Student: The target is a DUF3127 domain-containing protein, with this sequence: MKTIILRVKKCGVMTTVQSEKSENGMLNKRTLVLQELGGKYENSYVVTTLGNLATIEFAEGELVIANLRFQTREYNGQAFMDVIANEICKIKD

The starting binder is a nanobody: EVQLVESGGGLVQAGESLRLSCAASGSTGPILLMGWYRQPPGKQREGVAAIIISGKTFYAESVKGRFAISKANAKNTVYLQMNSLRPEDTAVYYCKVLEGERGYWGQGTQVTVSS

Structure prediction before any mutation:
Amino acid sequence: MKTIILRVKKCGVMTTVQSEKSENGMLNKRTLVLQELGGKYENSYVVTTLGNLATIEFAEGELVIANLRFQTREYNGQAFMDVIANEICKIKD
Amino acid sequence: EVQLVESGGGLVQAGESLRLSCAASGSTGPILLMGWYRQPPGKQREGVAAIIISGKTFYAESVKGRFAISKANAKNTVYLQMNSLRPEDTAVYYCKVLEGERGYWGQGTQVTVSS
């Protein structure tokens, strides 16, 4: 897990997906593109927010602080990286 | 330009405590975040704890329950109380401050925890 300051490059729309791991069978999901500060070539991440965190909307250019979890999954024999926000918060109101 | 002065490091035995402090001076705008990173020997720098302008705190999982971050706004000073120290907490600890969109780093203070 990695705690990092990031700029919001893109805030996707929230979707609701069916999940057996969720208590009510439904899980909110939102994808963000976040980038480290310092310019356009700094590391960037496609980050998933889940549940209550997915209800938060971010403006492009906002600064956030996030705890990120990096994990892998397989689909059709191919490995993918998922980046999940365990915590994310706007630095400014 | 913000200048950062760290203090409080040293050599301690496992199970003991240390308190780090970092005083920020020379700021001309709001300090949005104050926090601590550490670099263990031979490893990359990692985030330890942060406090943002709203007062909300963030911790690395490995230090939750043992470390506490706080700030004194009138002094632009951030503190890290490190309890129940372990040998794996051995690192150079760096203060980080975000003023506007500019990040500043302290010079680093060595913390060494022996068993």

Where does it sit?

Tutor: All structures and binding outcomes here are computed, not measured, and numbering runs sequentially along each chain. The site lies mostly on target strands, around I5, R7, I65 and C89, extending to loop residues I91 and K92.

The nanobody's CDR1 sets L32 against target I91 and K92, and L33 against I5. In CDR2, I52 meets target I91, K56 meets C89, and F58 covers I65 and C89. In CDR3, L98 rests on target I5, and E101 forms a salt bridge with R7. At each step, we compare the mutated nanobody with the incumbent, the best design so far.

Student: I only have budget for variants that improve binding. Does G103L qualify?

Tutor: It qualifies; predicted binding goes up. This CDR3 glycine has no steady contact with the target, whereas leucine reaches target L37. Pairing two hydrophobic side chains probably shields both from water. G103L joins the incumbent.

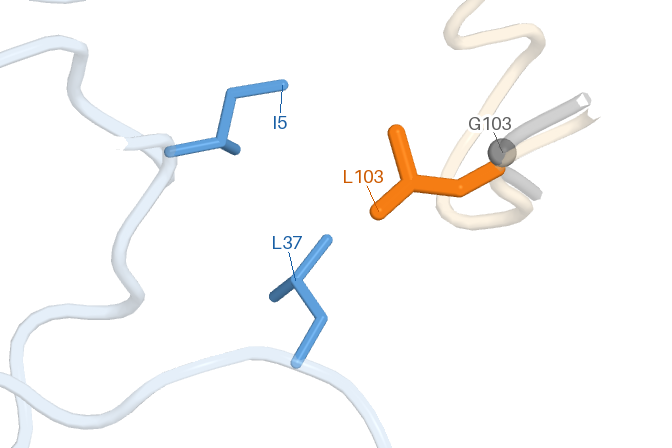
G103L near target I5 and L37, with the old residue gray, the new side chain orange and target residues blue. The close-ups each come from a single predicted structure, whose polar contacts are dashed; the text counts only contacts that most of the models share.

Student: Would ordering Y59N give me a better binder than I have now?

Tutor: No, a predicted equivalent. The CDR2 tyrosine only grazes target T3 and N67, and asparagine grazes just N67. Binder L33 picks up target I65, without evident benefit. The ring seems to contribute little, and Y59 stays.

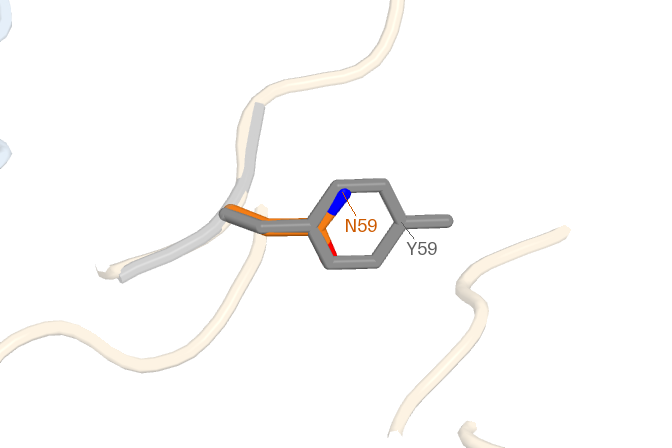
Y59N, with no target residue close enough to be drawn.

Student: F58M: keep or toss, binding-wise?

Tutor: Keep; modelled binding improves. In CDR2, phenylalanine covers target I65 and C89. Methionine gives up C89 but lies along T3, I65, A66, N67, E87 and I88. Binder Y59 also gains a backbone hydrogen bond to target N67, binder K64 a salt bridge to E87, and binder L33 contact with I65. A flexible chain may settle against these strands better than a rigid ring. M58 carries forward.

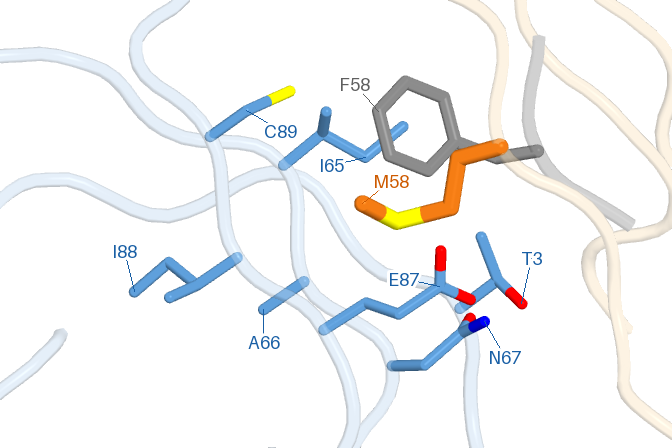
F58M beside target T3, I65, A66, N67, E87, I88 and C89.

Student: What is the expected affinity change for L98G?

Tutor: A large predicted decrease. In the incumbent, this CDR3 leucine now rests on target I91. With glycine, the nanobody has no reliable placement on the target. Losing the hydrophobic side chain probably removes an anchor, and may loosen the loop too. L98 stays.

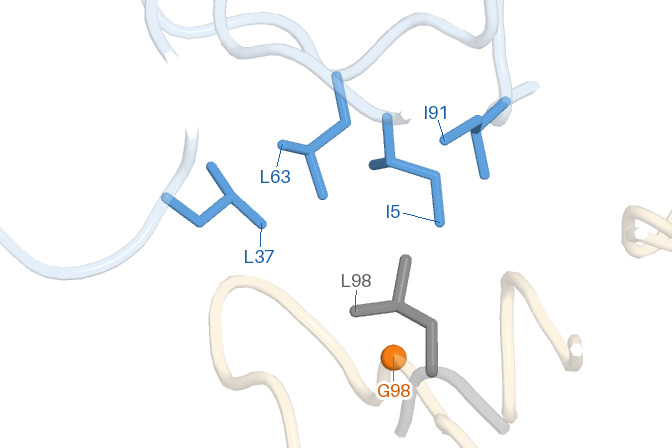
L98G near target I5, L37, L63 and I91.

Student: Would L103I be a step backward?

Tutor: No, in the prediction it is more like standing still. Leucine at this point only brushes target I5, and isoleucine brushes I5 and L37. Binder Y37 gains a hydrogen bond to the target's T3 backbone and L98 meets I5, while M58 loses T3. These similarly sized hydrophobic residues seem interchangeable here, so L103 remains.

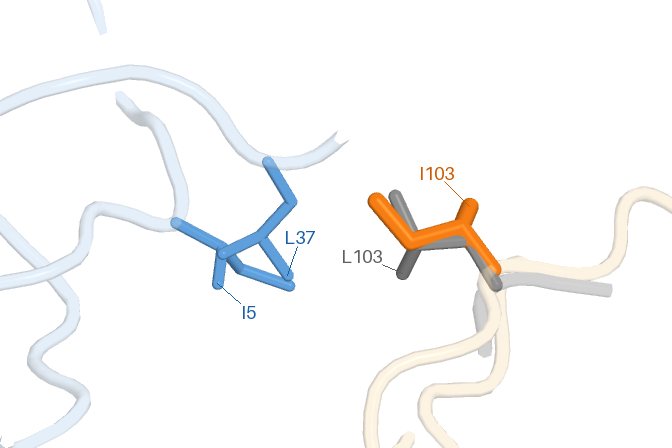
L103I beside target I5 and L37.

Student: Would L32N, A50L and K96R together be considered affinity-maturing?

Tutor: Yes, they raise predicted affinity by a large margin. In CDR1, position 32 trades target I91 for K92. In CDR2, A50 hardly reaches target I65, whereas leucine presses on both T3 and I65. In CDR3, K96 has no stable contact, and arginine just skims target I5. Binder I52 also gains target I65 and E101 gains L63, though L33 loses I65.

Filling space beside target I65 is a plausible explanation, but no mutation is tested alone, so the credit belongs to the set. All three enter the incumbent.

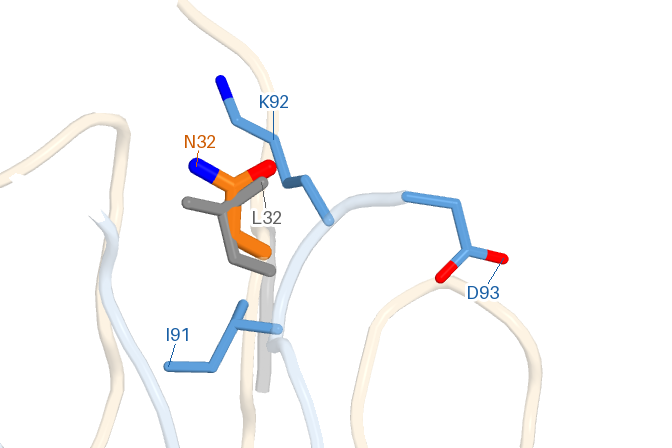
L32N near target I91, K92 and D93.

Student: Does L98S qualify for my budget?

Tutor: It doesn't; predicted binding drops sharply. Leucine's contact with target I91 gives way to a complex with no dependable arrangement. Serine is small and polar, and presumably can no more cover that hydrophobic surface than glycine can. L98 stays.

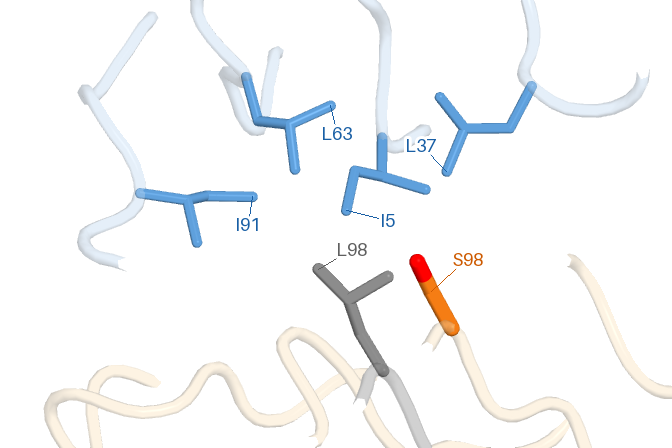
L98S near target I5, L37, L63 and I91.

Student: Would ordering L50F give me a better binder?

Tutor: No, it is predicted to be a worse one. Phenylalanine touches target T3 and I65 just as leucine does, but binder I52 loses its hold on I65. The bulkier ring may disturb the packing of its CDR2 neighbor. We retain L50.

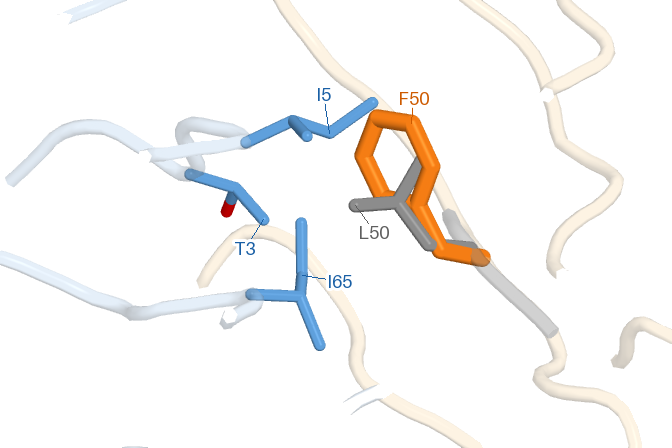
L50F beside target T3, I5 and I65.

Student: L103Q: keep or toss?

Tutor: Toss; computed binding worsens greatly. The incumbent's leucine sits against target L37, which glutamine scarcely touches. A polar amide is probably a poor partner for that hydrophobic side chain, though this one contact may not explain so large a drop.

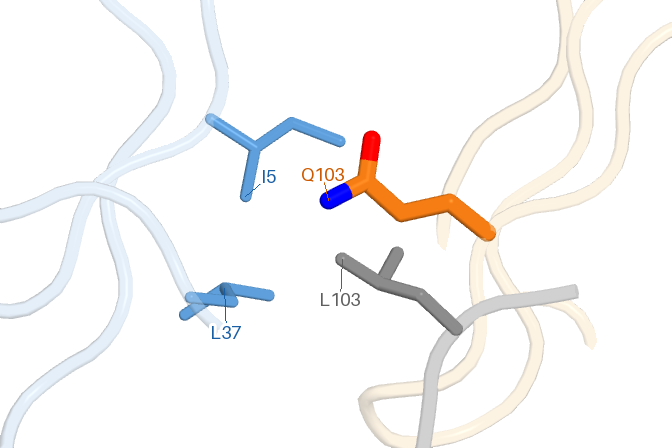
L103Q beside target I5 and L37.

Student: What affinity change is expected from Y59H, R96W and L98F together?

Tutor: A steep decrease is expected. In the incumbent, Y59 hydrogen-bonds through its backbone to target N67, R96 skims I5, and L98 contacts I91. The variant has no trustworthy pose, so its contacts can't be read. Two new aromatic side chains might crowd CDR3, but the blame can't be divided among the three mutations. None is kept.

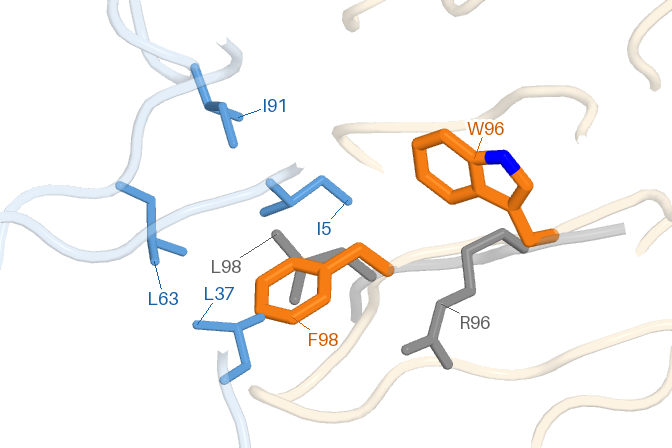
L98F and R96W near target I5, L37, L63 and I91.

Student: Would L103R be a step backward?

Tutor: Yes, predicted binding is far weaker. Leucine lies against target L37; with arginine, no convincing complex emerges. Burying a charge beside hydrophobic residues is costly, which could explain this and agrees with the glutamine result. L103 stays.

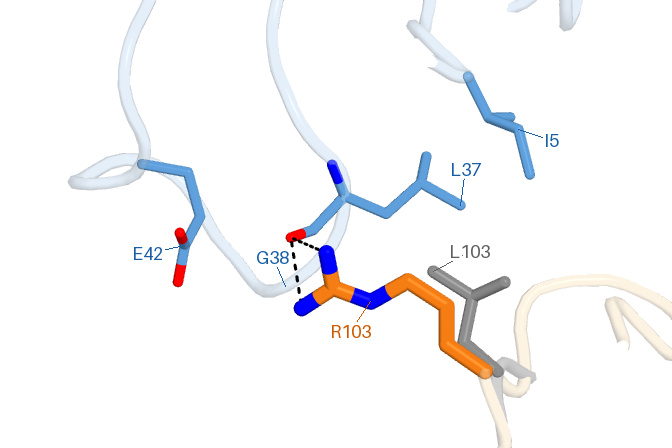
L103R near target I5, L37, G38 and E42.

Student: Would I52L, L98K and L103I together count as affinity-maturing?

Tutor: No, they severely erode predicted affinity. Binder I52 normally spans target I65 and I91, L98 meets I91, and L103 meets L37. After the mutations, the nanobody's placement is uncertain. I suspect the charged lysine, since position 98 appears sensitive and L103I is neutral in an earlier design, but this step doesn't isolate it. The incumbent stands.

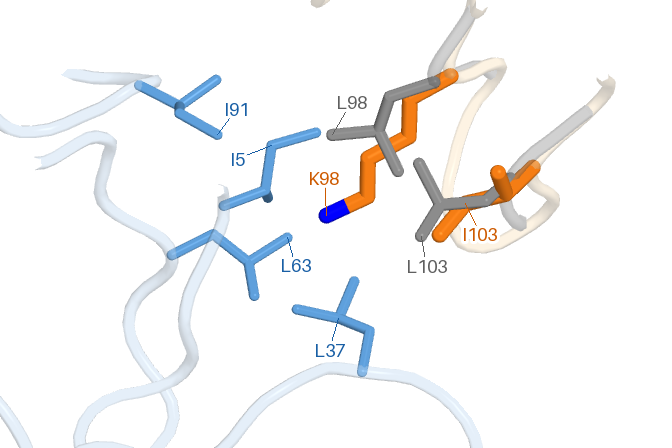
L98K and L103I laid onto the earlier design's pose, near target I5, L37, L63 and I91.

Student: Does M58F make my budget?

Tutor: It doesn't; modelled binding goes far down. Methionine runs along target I65, A66, N67, E87 and I88, while phenylalanine returns to I65 and C89. Binder L98 gains target L63, but L50 loses T3, I52 loses I65, and Y59 loses its backbone bond to N67. Methionine is thus favored in both backgrounds, probably because it lets the surrounding CDR2 fit closely. It stays.

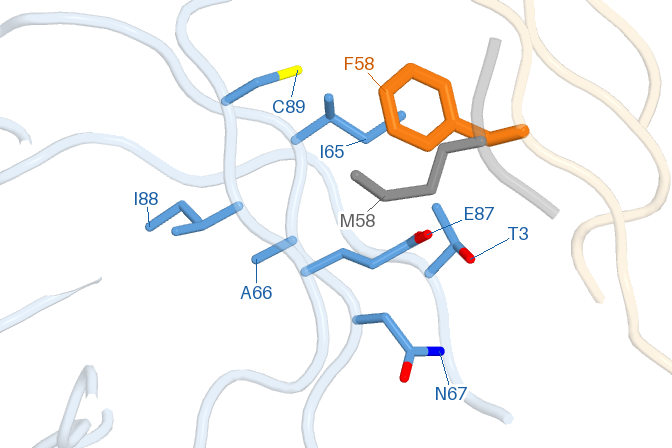
M58F beside target T3, I65, A66, N67, E87, I88 and C89.

Student: Would ordering K56W get me a better binder?

Tutor: No, a worse one by prediction. This CDR2 lysine leans on target C89, and tryptophan keeps that contact while adding I65. The contacts don't explain the decline, so touching more of the target is no guarantee of improvement. K56 remains.

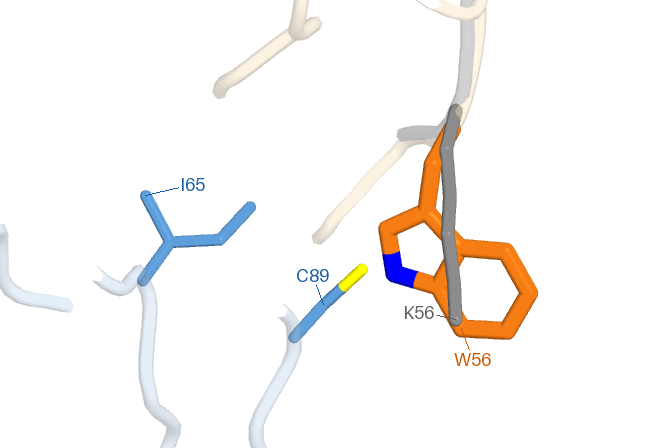
K56W beside target I65 and C89.

Student: And L33Y, keep or toss?

Tutor: Toss; predicted binding worsens a great deal. The CDR1 leucine rests on target I5, and tyrosine reaches I65 as well. Binder N32 gains target I91, L98 gains I5, and Y37 hydrogen-bonds to the T3 backbone. However, binder Y59 loses its backbone bond to target N67, and K64 its salt bridge to E87. The larger ring may shift the nanobody enough to break those polar links.

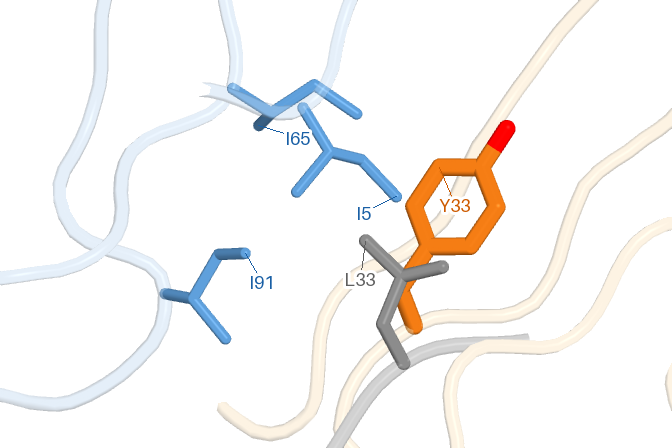
L33Y beside target I5, I65 and I91.

Student: What is the expected affinity change for N32V?

Tutor: None to speak of, as modelled. Asparagine contacts target K92, and valine contacts both I91 and K92. A polar and a hydrophobic residue fare alike, suggesting that this CDR1 position is permissive. N32 stays.

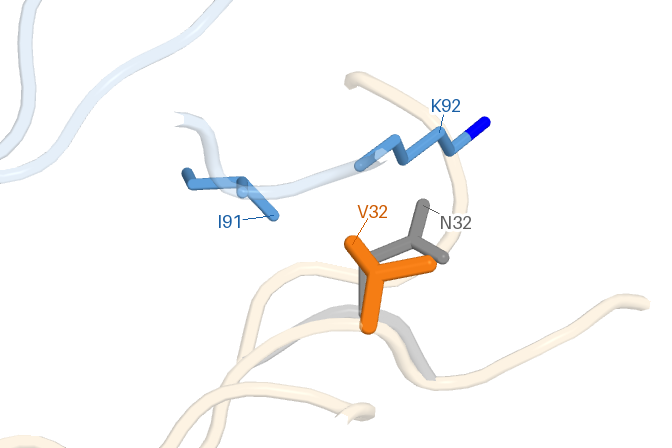
N32V beside target I91 and K92.

Student: Would I53E, M58F and L103G together be a step backward?

Tutor: Yes, predicted binding falls heavily. In the incumbent, CDR2's I53 grazes target I91, M58 lies along the strands around I65 and I88, and L103 meets L37. The variant finds no credible pose. Two of these mutations undo earlier gains, and M58F alone is already very damaging in the predictions, so I53E can't be judged separately. None carries forward.

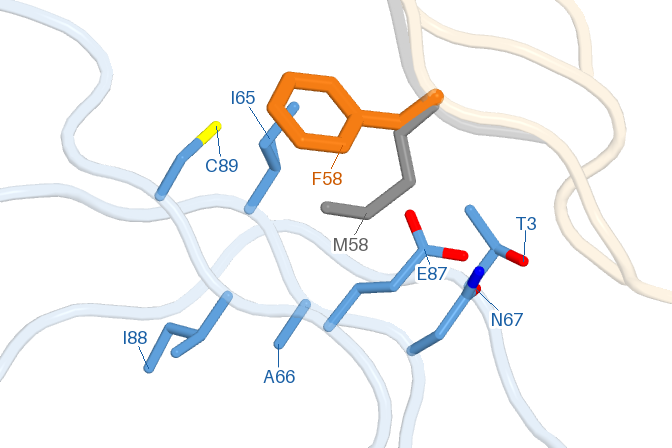
M58F laid onto the earlier design's pose, near target T3, I65, A66, N67, E87, I88 and C89.

Student: Which design comes out best overall?

Tutor: The incumbent from step 6, carrying L32N, A50L, F58M, K96R and G103L. It is predicted to bind far better than the starting nanobody, with a confidently modelled interface.

Its sequence is: EVQLVESGGGLVQAGESLRLSCAASGSTGPINLMGWYRQPPGKQREGVALIIISGKTMYAESVKGRFAISKANAKNTVYLQMNSLRPEDTAVYYCRVLEGERLYWGQGTQVTVSS

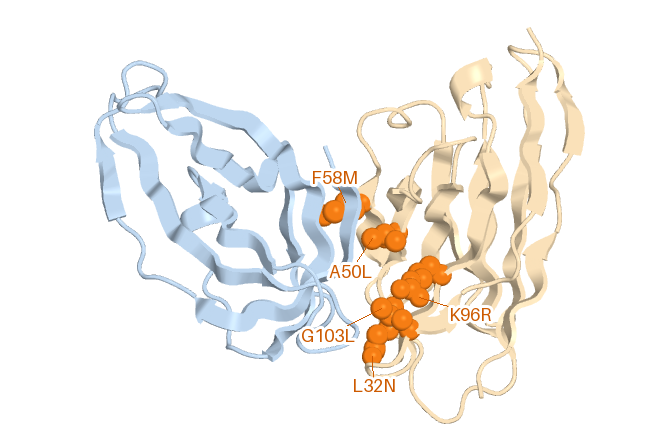
The whole final complex, with the target pale blue, the binder pale orange and side chains that differ from the start as orange spheres.

Student: So what does this target want from a binder?

Tutor: The predictions favor medium-sized hydrophobic side chains over its strands and neighboring loops. In CDR2, that means flexible methionine at 58, along target I65 to N67 and E87 to I88, with L50 against T3 and I65, and I52 between I65 and I91. CDR1 supplies leucine at 33 for target I5. CDR3 supplies leucine at 98 for target I91 and at 103 for L37, where isoleucine does about as well in an earlier design.

Polar links complete the modelled interface. The backbones of binder Y59 and framework A60 hydrogen-bond to target N67 and T3, while binder K64 and E101 pair with target E87 and R7, respectively. Binder position 32 accepts asparagine or valine.

The predictions argue against glycine or serine at binder position 98, glutamine or arginine at 103, and the aromatic replacements tried at 33, 50, 56 and 58. They favor packing that preserves the neighboring contacts over extra bulk.